Q: A phenylalanine on a β-strand is the only aromatic residue at this site on a BppU N-terminal domain-containing protein from Bacillales. What does a nanobody need to bind there?

The target is: MTARNQNFVMYAGDTVEIEVPVANTDLTGVTIKWAMKRSVKGDNTLYRETPSGIEITDAAAGIFMIKLESIDTKDLIGSFYHEAELMDAIGNVSTIMTGTITIKPSGV

The starting nanobody is: QVQLQESGGGLVQAGGSLRLSCAASGTNLSNYDMGWYRQAPGKERELVAGISRGGDTEYADSVKGRFTISRDNAKNTVYLQMNSLKPEDTAVYYCAVLSRINGKLGGSGGYWGQGTQVTVSS

Modelled complex:
Amino acid sequence: MTARNQNFVMYAGDTVEIEVPVANTDLTGVTIKWAMKRSVKGDNTLYRETPSGIEITDAAAGIFMIKLESIDTKDLIGSFYHEAELMDAIGNVSTIMTGTITIKPSGV
Amino acid sequence: QVQLQESGGGLVQAGGSLRLSCAASGTNLSNYDMGWYRQAPGKERELVAGISRGGDTEYADSVKGRFTISRDNAKNTVYLQMNSLKPEDTAVYYCAVLSRINGKLGGSGGYWGQGTQVTVSS
């Protein structure tokens, strides 16, 4: 199951915690990898992987959190594609979340 | 497969009331924050009401005091009671599973219903 159209707006340089529900997905024992990119096929602009900047907050309900620090986005502006994948204990990989992140300029 | 089905929309005169329902299949809604969005012609989709999995509610200023969101987890259903309807409430209303940003409800939804039309005549 993939949570599509997880679209967020933020200001550059804000500290942000984004909590994402992935219905019907048990996250017990999985690794989650998340990336933000200028385009779907581009290089990663930001990358996170459990437990560093990705926290599984309710494994049975399929809820995880992405933490972005001020330094991660302070020099970024515009629209980015983002996605997350899980890898289970056996090594099966599936995409669990996709969407866009729009970063608006900060005044200071 | 998560499916959300809205119902209860229709044509109503200003000052009237409607109750929207959102029945879910393929998931247990008790695990999730839920909300109602609306989209009027030519406008962006906006969150009008949200309810957390713990029962806390949030409302847009434009509907506060007139709309009430509730959930019945035994029926896997979310409701929007709309009272004192105004012509500006005319829109397609969508049920959605909500994400959070910095603890606040209202991230863009990845799980939407098909919507139900509410038309308020003057």

A: Every structure and binding effect here is a prediction, and none is an experimental finding. Each mutant is compared with the template, the best design so far. Numbering is sequential along each chain, and all swaps are in the binder.

Q: What does Y to G at position 32, in CDR1, do?

A: It is predicted to be severely deleterious. Y32 lies against target P21, A23, A61 and I63 and hydrogen-bonds to the A61 backbone. Glycine has no side chain to do either, and the mutant cannot be placed reliably.

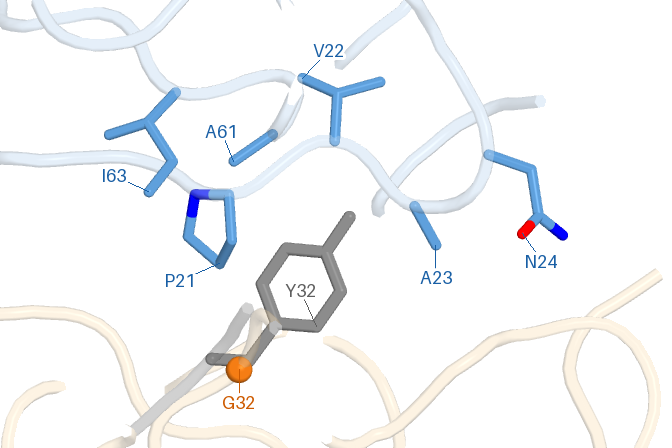
Y to G at position 32 is shown near target P21, A23, A61 and I63, with old side chains gray, new ones orange and target residues blue. Each close-up shows one of several predicted models, with close polar atoms joined by dashes; the text goes by what most predictions agree on, which may be fewer bonds.

Q: And D to E at position 33?

A: The mutant underperforms in silico. D33 sits near the like-charged target E19, whereas E33 makes no lasting contact. Binder R53 also switches its salt bridge from target E19 to D58, which may cost more than any relief from repulsion.

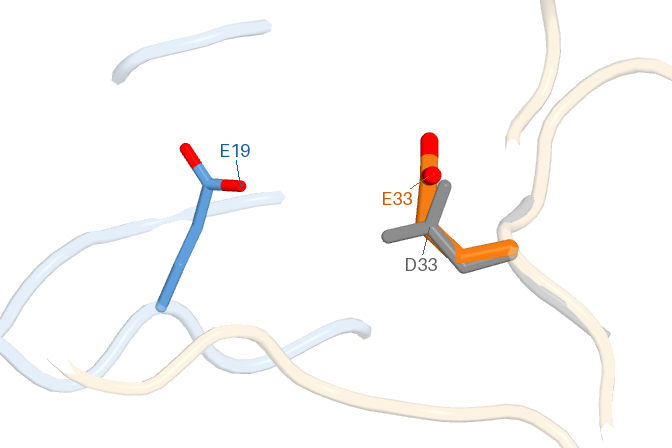
D to E at position 33 is shown with target E19.

Q: What about I to E at position 101, in CDR3?

A: It is expected to reduce affinity sharply. I101 rests on target V16, and the mutant has no dependable binding mode. A charge probably suits this hydrophobic patch poorly.

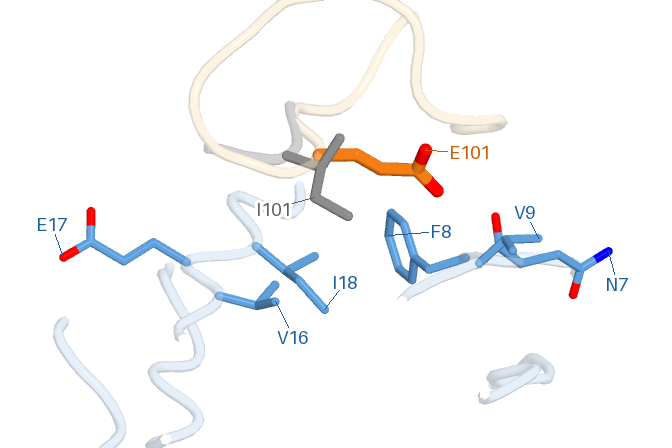
I to E at position 101 is overlaid on the template's pose near target F8, V16 and I18.

Q: Suppose we combine S to N at position 52, S to K at position 99 and S to A at position 108?

A: Together they are predicted to diminish binding. Position 52, in CDR2, has no stable contact either way. K99 trades packing on target F8 for a hydrogen bond to the N7 backbone, while A108 loses serine's backbone bond and packing with target N7. No single swap can be blamed.

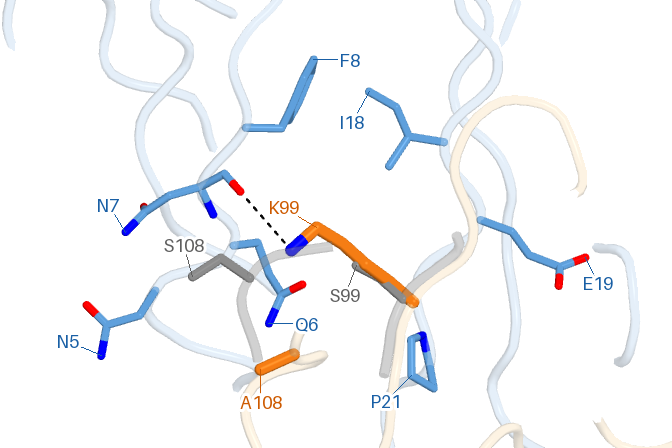
S to K at position 99 and S to A at position 108 appear with target Q6, N7 and F8.

Q: How about S to G at position 99, N to Y at position 102 and G to N at position 109?

A: This set underperforms in silico. Y102 reaches target M10, D14 and V16, and N109 bonds to target N5. However, position 102 loses its backbone pairing with target E17, G99 leaves target F8, and CDR1 loses its bonds to target N24. Those losses may outweigh the gains.

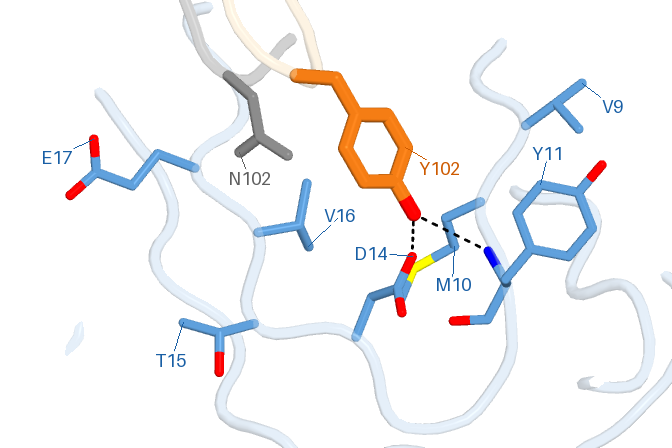
N to Y at position 102 appears with target M10, D14, V16 and E17.

Q: And S to Y at position 108?

A: It is predicted to be neutral, so the template stays. Y108 gives up target N7 and only grazes N5 and Q6. A new hydrogen bond from binder S99 to target Q6 may compensate.

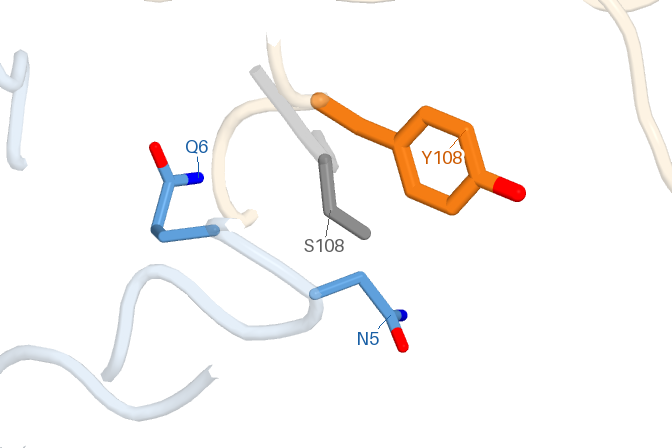
S to Y at position 108 is shown near target N5 and Q6, with the template overlaid on the new pose.

Q: Back in CDR1, what of T to D at position 27?

A: Reduced affinity is expected. D27 still hydrogen-bonds to target N24, now through that residue's backbone, but binder Y32 stops packing against target A61. The contacts leave the cause unclear.

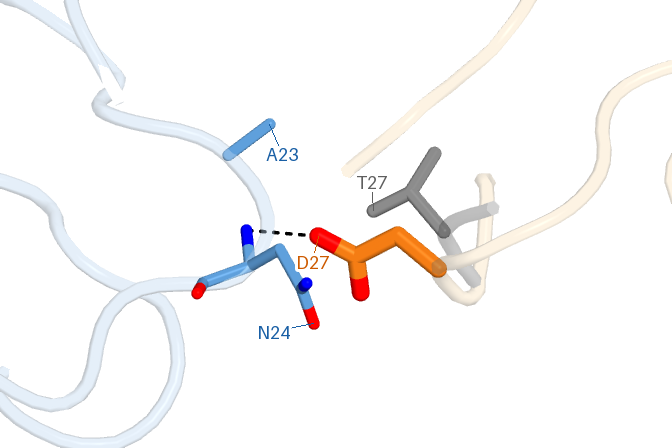
T to D at position 27 is shown with target A23 and N24.

Q: What does R to P at position 100 do?

A: It is predicted to diminish binding drastically, leaving no credible complex. R100 pairs backbone to backbone with target E19. Proline lacks an amide hydrogen and constrains the chain, so it probably disrupts that pairing.

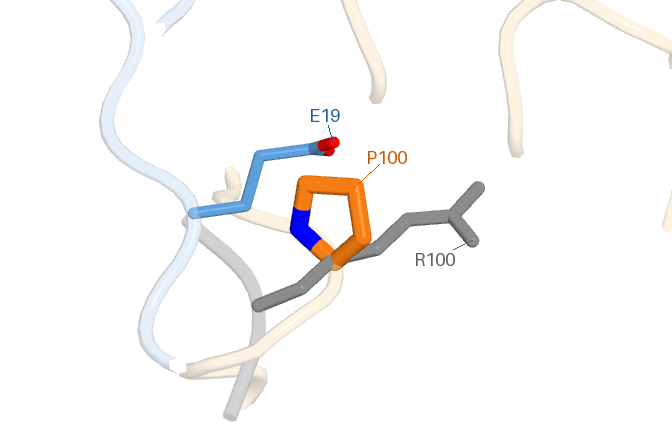
R to P at position 100 is overlaid on the template's pose beside target E19.

Q: And G to A at position 107?

A: This mutant outperforms in silico and becomes the template. Glycine only brushes target F8, whereas alanine settles against it, as binder I101 now does too. Covering the ring apparently outweighs lost hydrogen bonds to target N7 and N24.

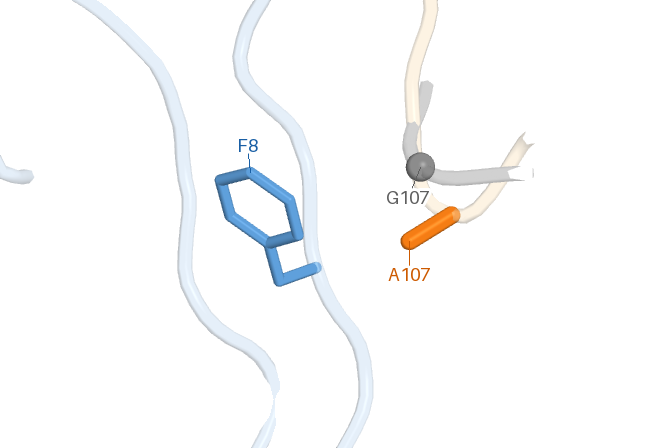
G to A at position 107 is shown with target F8.

Q: What about Y to F at position 32, R to Y at position 53 and G to W at position 110?

A: The combination is predicted to be highly deleterious, with no trustworthy pose. In the template, R53 skims target I63 and G110 skims target R4 and Q6. Added bulk could be responsible, as could F32's inability to hydrogen-bond through its side chain to target A61.

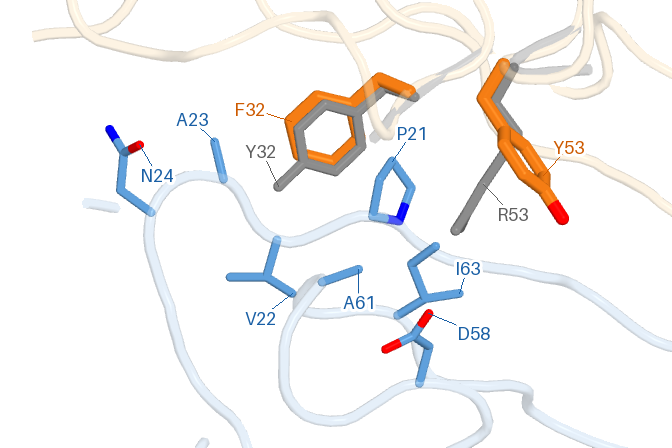
Y to F at position 32 and R to Y at position 53 appear with target P21, D58, A61 and I63.

Q: And G to A at position 109?

A: It is predicted to be beneficial and joins A107 in the template. Both glycine and alanine only graze target R4, N5 and Q6, so contacts don't explain the gain. Alanine may stiffen the loop.

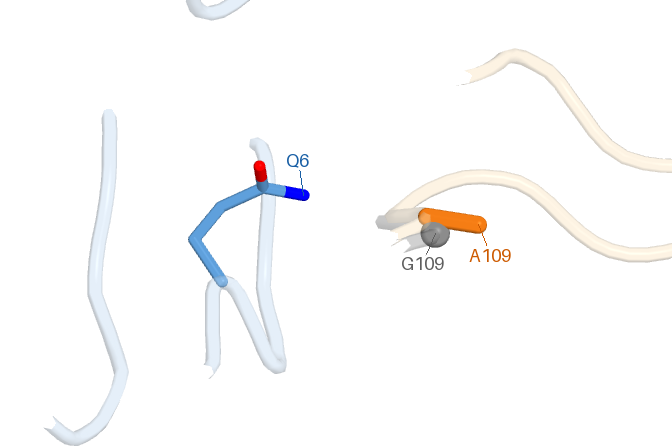
G to A at position 109 is shown with target Q6.

Q: How does I to Y at position 101 fare?

A: Predicted binding is essentially unchanged, and the template keeps isoleucine. Tyrosine retains target F8 and V16 and exchanges I18 for M10, suggesting that either large side chain can cover this patch.

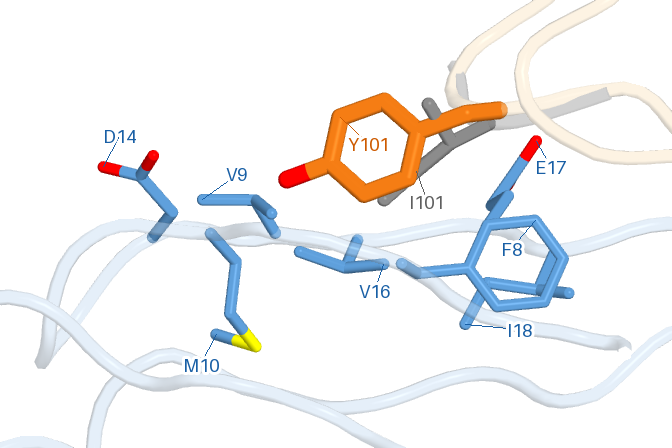
I to Y at position 101 appears with target F8, M10, V16 and I18.

Q: What about Y to S at position 32?

A: It underperforms badly in silico. Serine keeps neither tyrosine's packing nor its hydrogen bond to target A61. A hydroxyl seems of little use without the ring's reach and surface.

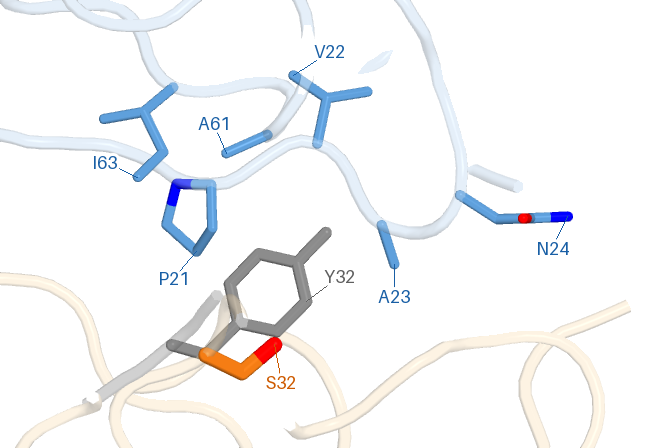
Y to S at position 32 appears with target P21, A23, A61 and I63.

Q: Suppose we combine S to I at position 99, I to Y at position 101 and G to P at position 110?

A: The trio is predicted to boost binding, and all three enter the template. I99 replaces serine's hydrogen bond to target Q6 with packing across Q6, F8 and V20. P110 meets target P21, while Y101 keeps isoleucine's partners. Since Y101 alone looks neutral, the new nonpolar contacts at 99 and 110 are plausible contributors, though neither is isolated.

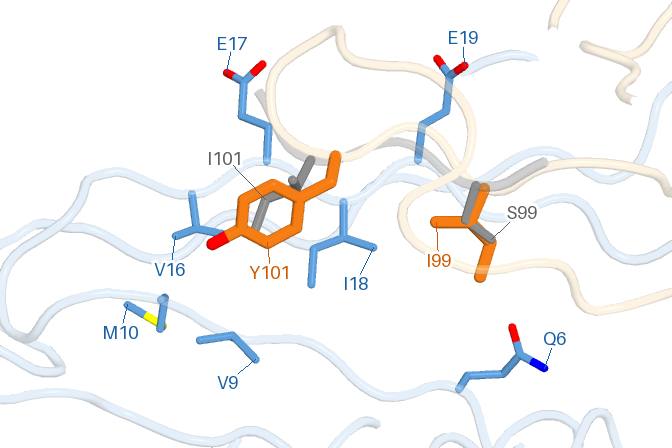
S to I at position 99 and I to Y at position 101 appear with target Q6, V16 and I18.

Q: And Y to R at position 111, at the end of CDR3?

A: This is expected to reduce affinity greatly. Y111 lies against target A23 and hydrogen-bonds to its backbone. Arginine loses both contacts and touches target M1, apparently a poor substitute.

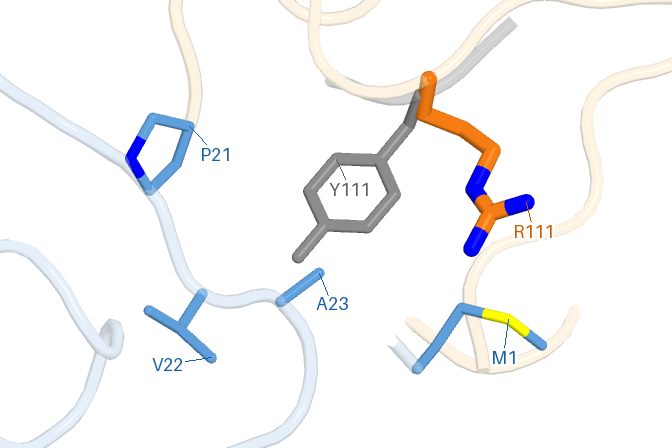
Y to R at position 111 is shown with target M1 and A23.

Q: What about D to L at position 33, I to Y at position 99 and S to A at position 108?

A: In silico, the mutant underperforms by a wide margin. L33 removes the like charge near target E19, and Y99 additionally reaches target P21 and M97. Yet binder R53 loses its salt bridge to E19, and positions 108 and 109 lose their hydrogen bonds to target Q6. These polar losses may explain the drop.

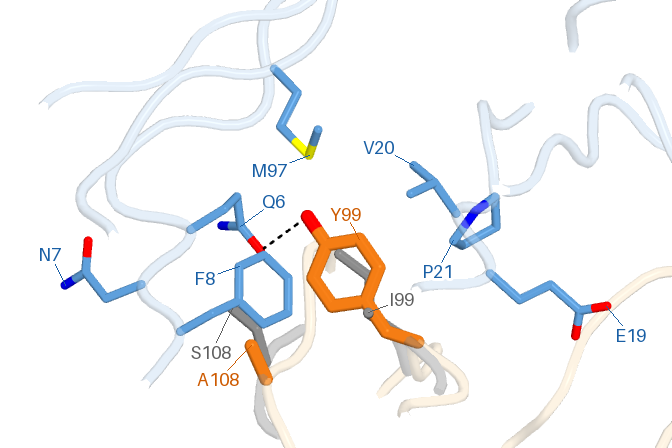
I to Y at position 99 and S to A at position 108 appear with target Q6, F8, P21 and M97.

Q: Which design comes out best overall?

A: The template carrying I99, Y101, A107, A109 and P110, which far outperforms the starting nanobody in silico and has a confidently predicted interface.

Its sequence is: QVQLQESGGGLVQAGGSLRLSCAASGTNLSNYDMGWYRQAPGKERELVAGISRGGDTEYADSVKGRFTISRDNAKNTVYLQMNSLKPEDTAVYYCAVLIRYNGKLGASAPYWGQGTQVTVSS

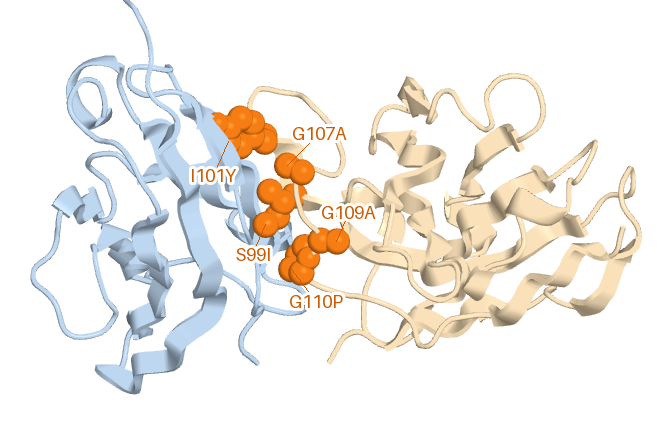
The final complex shows the target in pale blue and the binder in pale orange, with side chains that differ from the start as orange spheres.

Q: So what does this target want from a binder?

A: The predictions favor a CDR3 that pairs its backbone with target E19 and E17 through positions 100 and 102, and surrounds target F8 with nonpolar surface. That means isoleucine or tyrosine at 101 and alanine at 107. Alanine is also favored at 109, while I99 and P110 are supported only as part of a combination. Binder Y32 and Y111 appear to anchor the region around target P21, A23 and A61, each combining packing with a hydrogen bond to the target backbone.

The predictions argue against small residues at 32, proline at 100, glutamate at 101, arginine at 111 and aspartate at 27. Binder D33 also calls for caution despite its like-charged neighbor: both mutants that replace it lose the salt bridge from binder R53 to target E19, and both underperform in silico.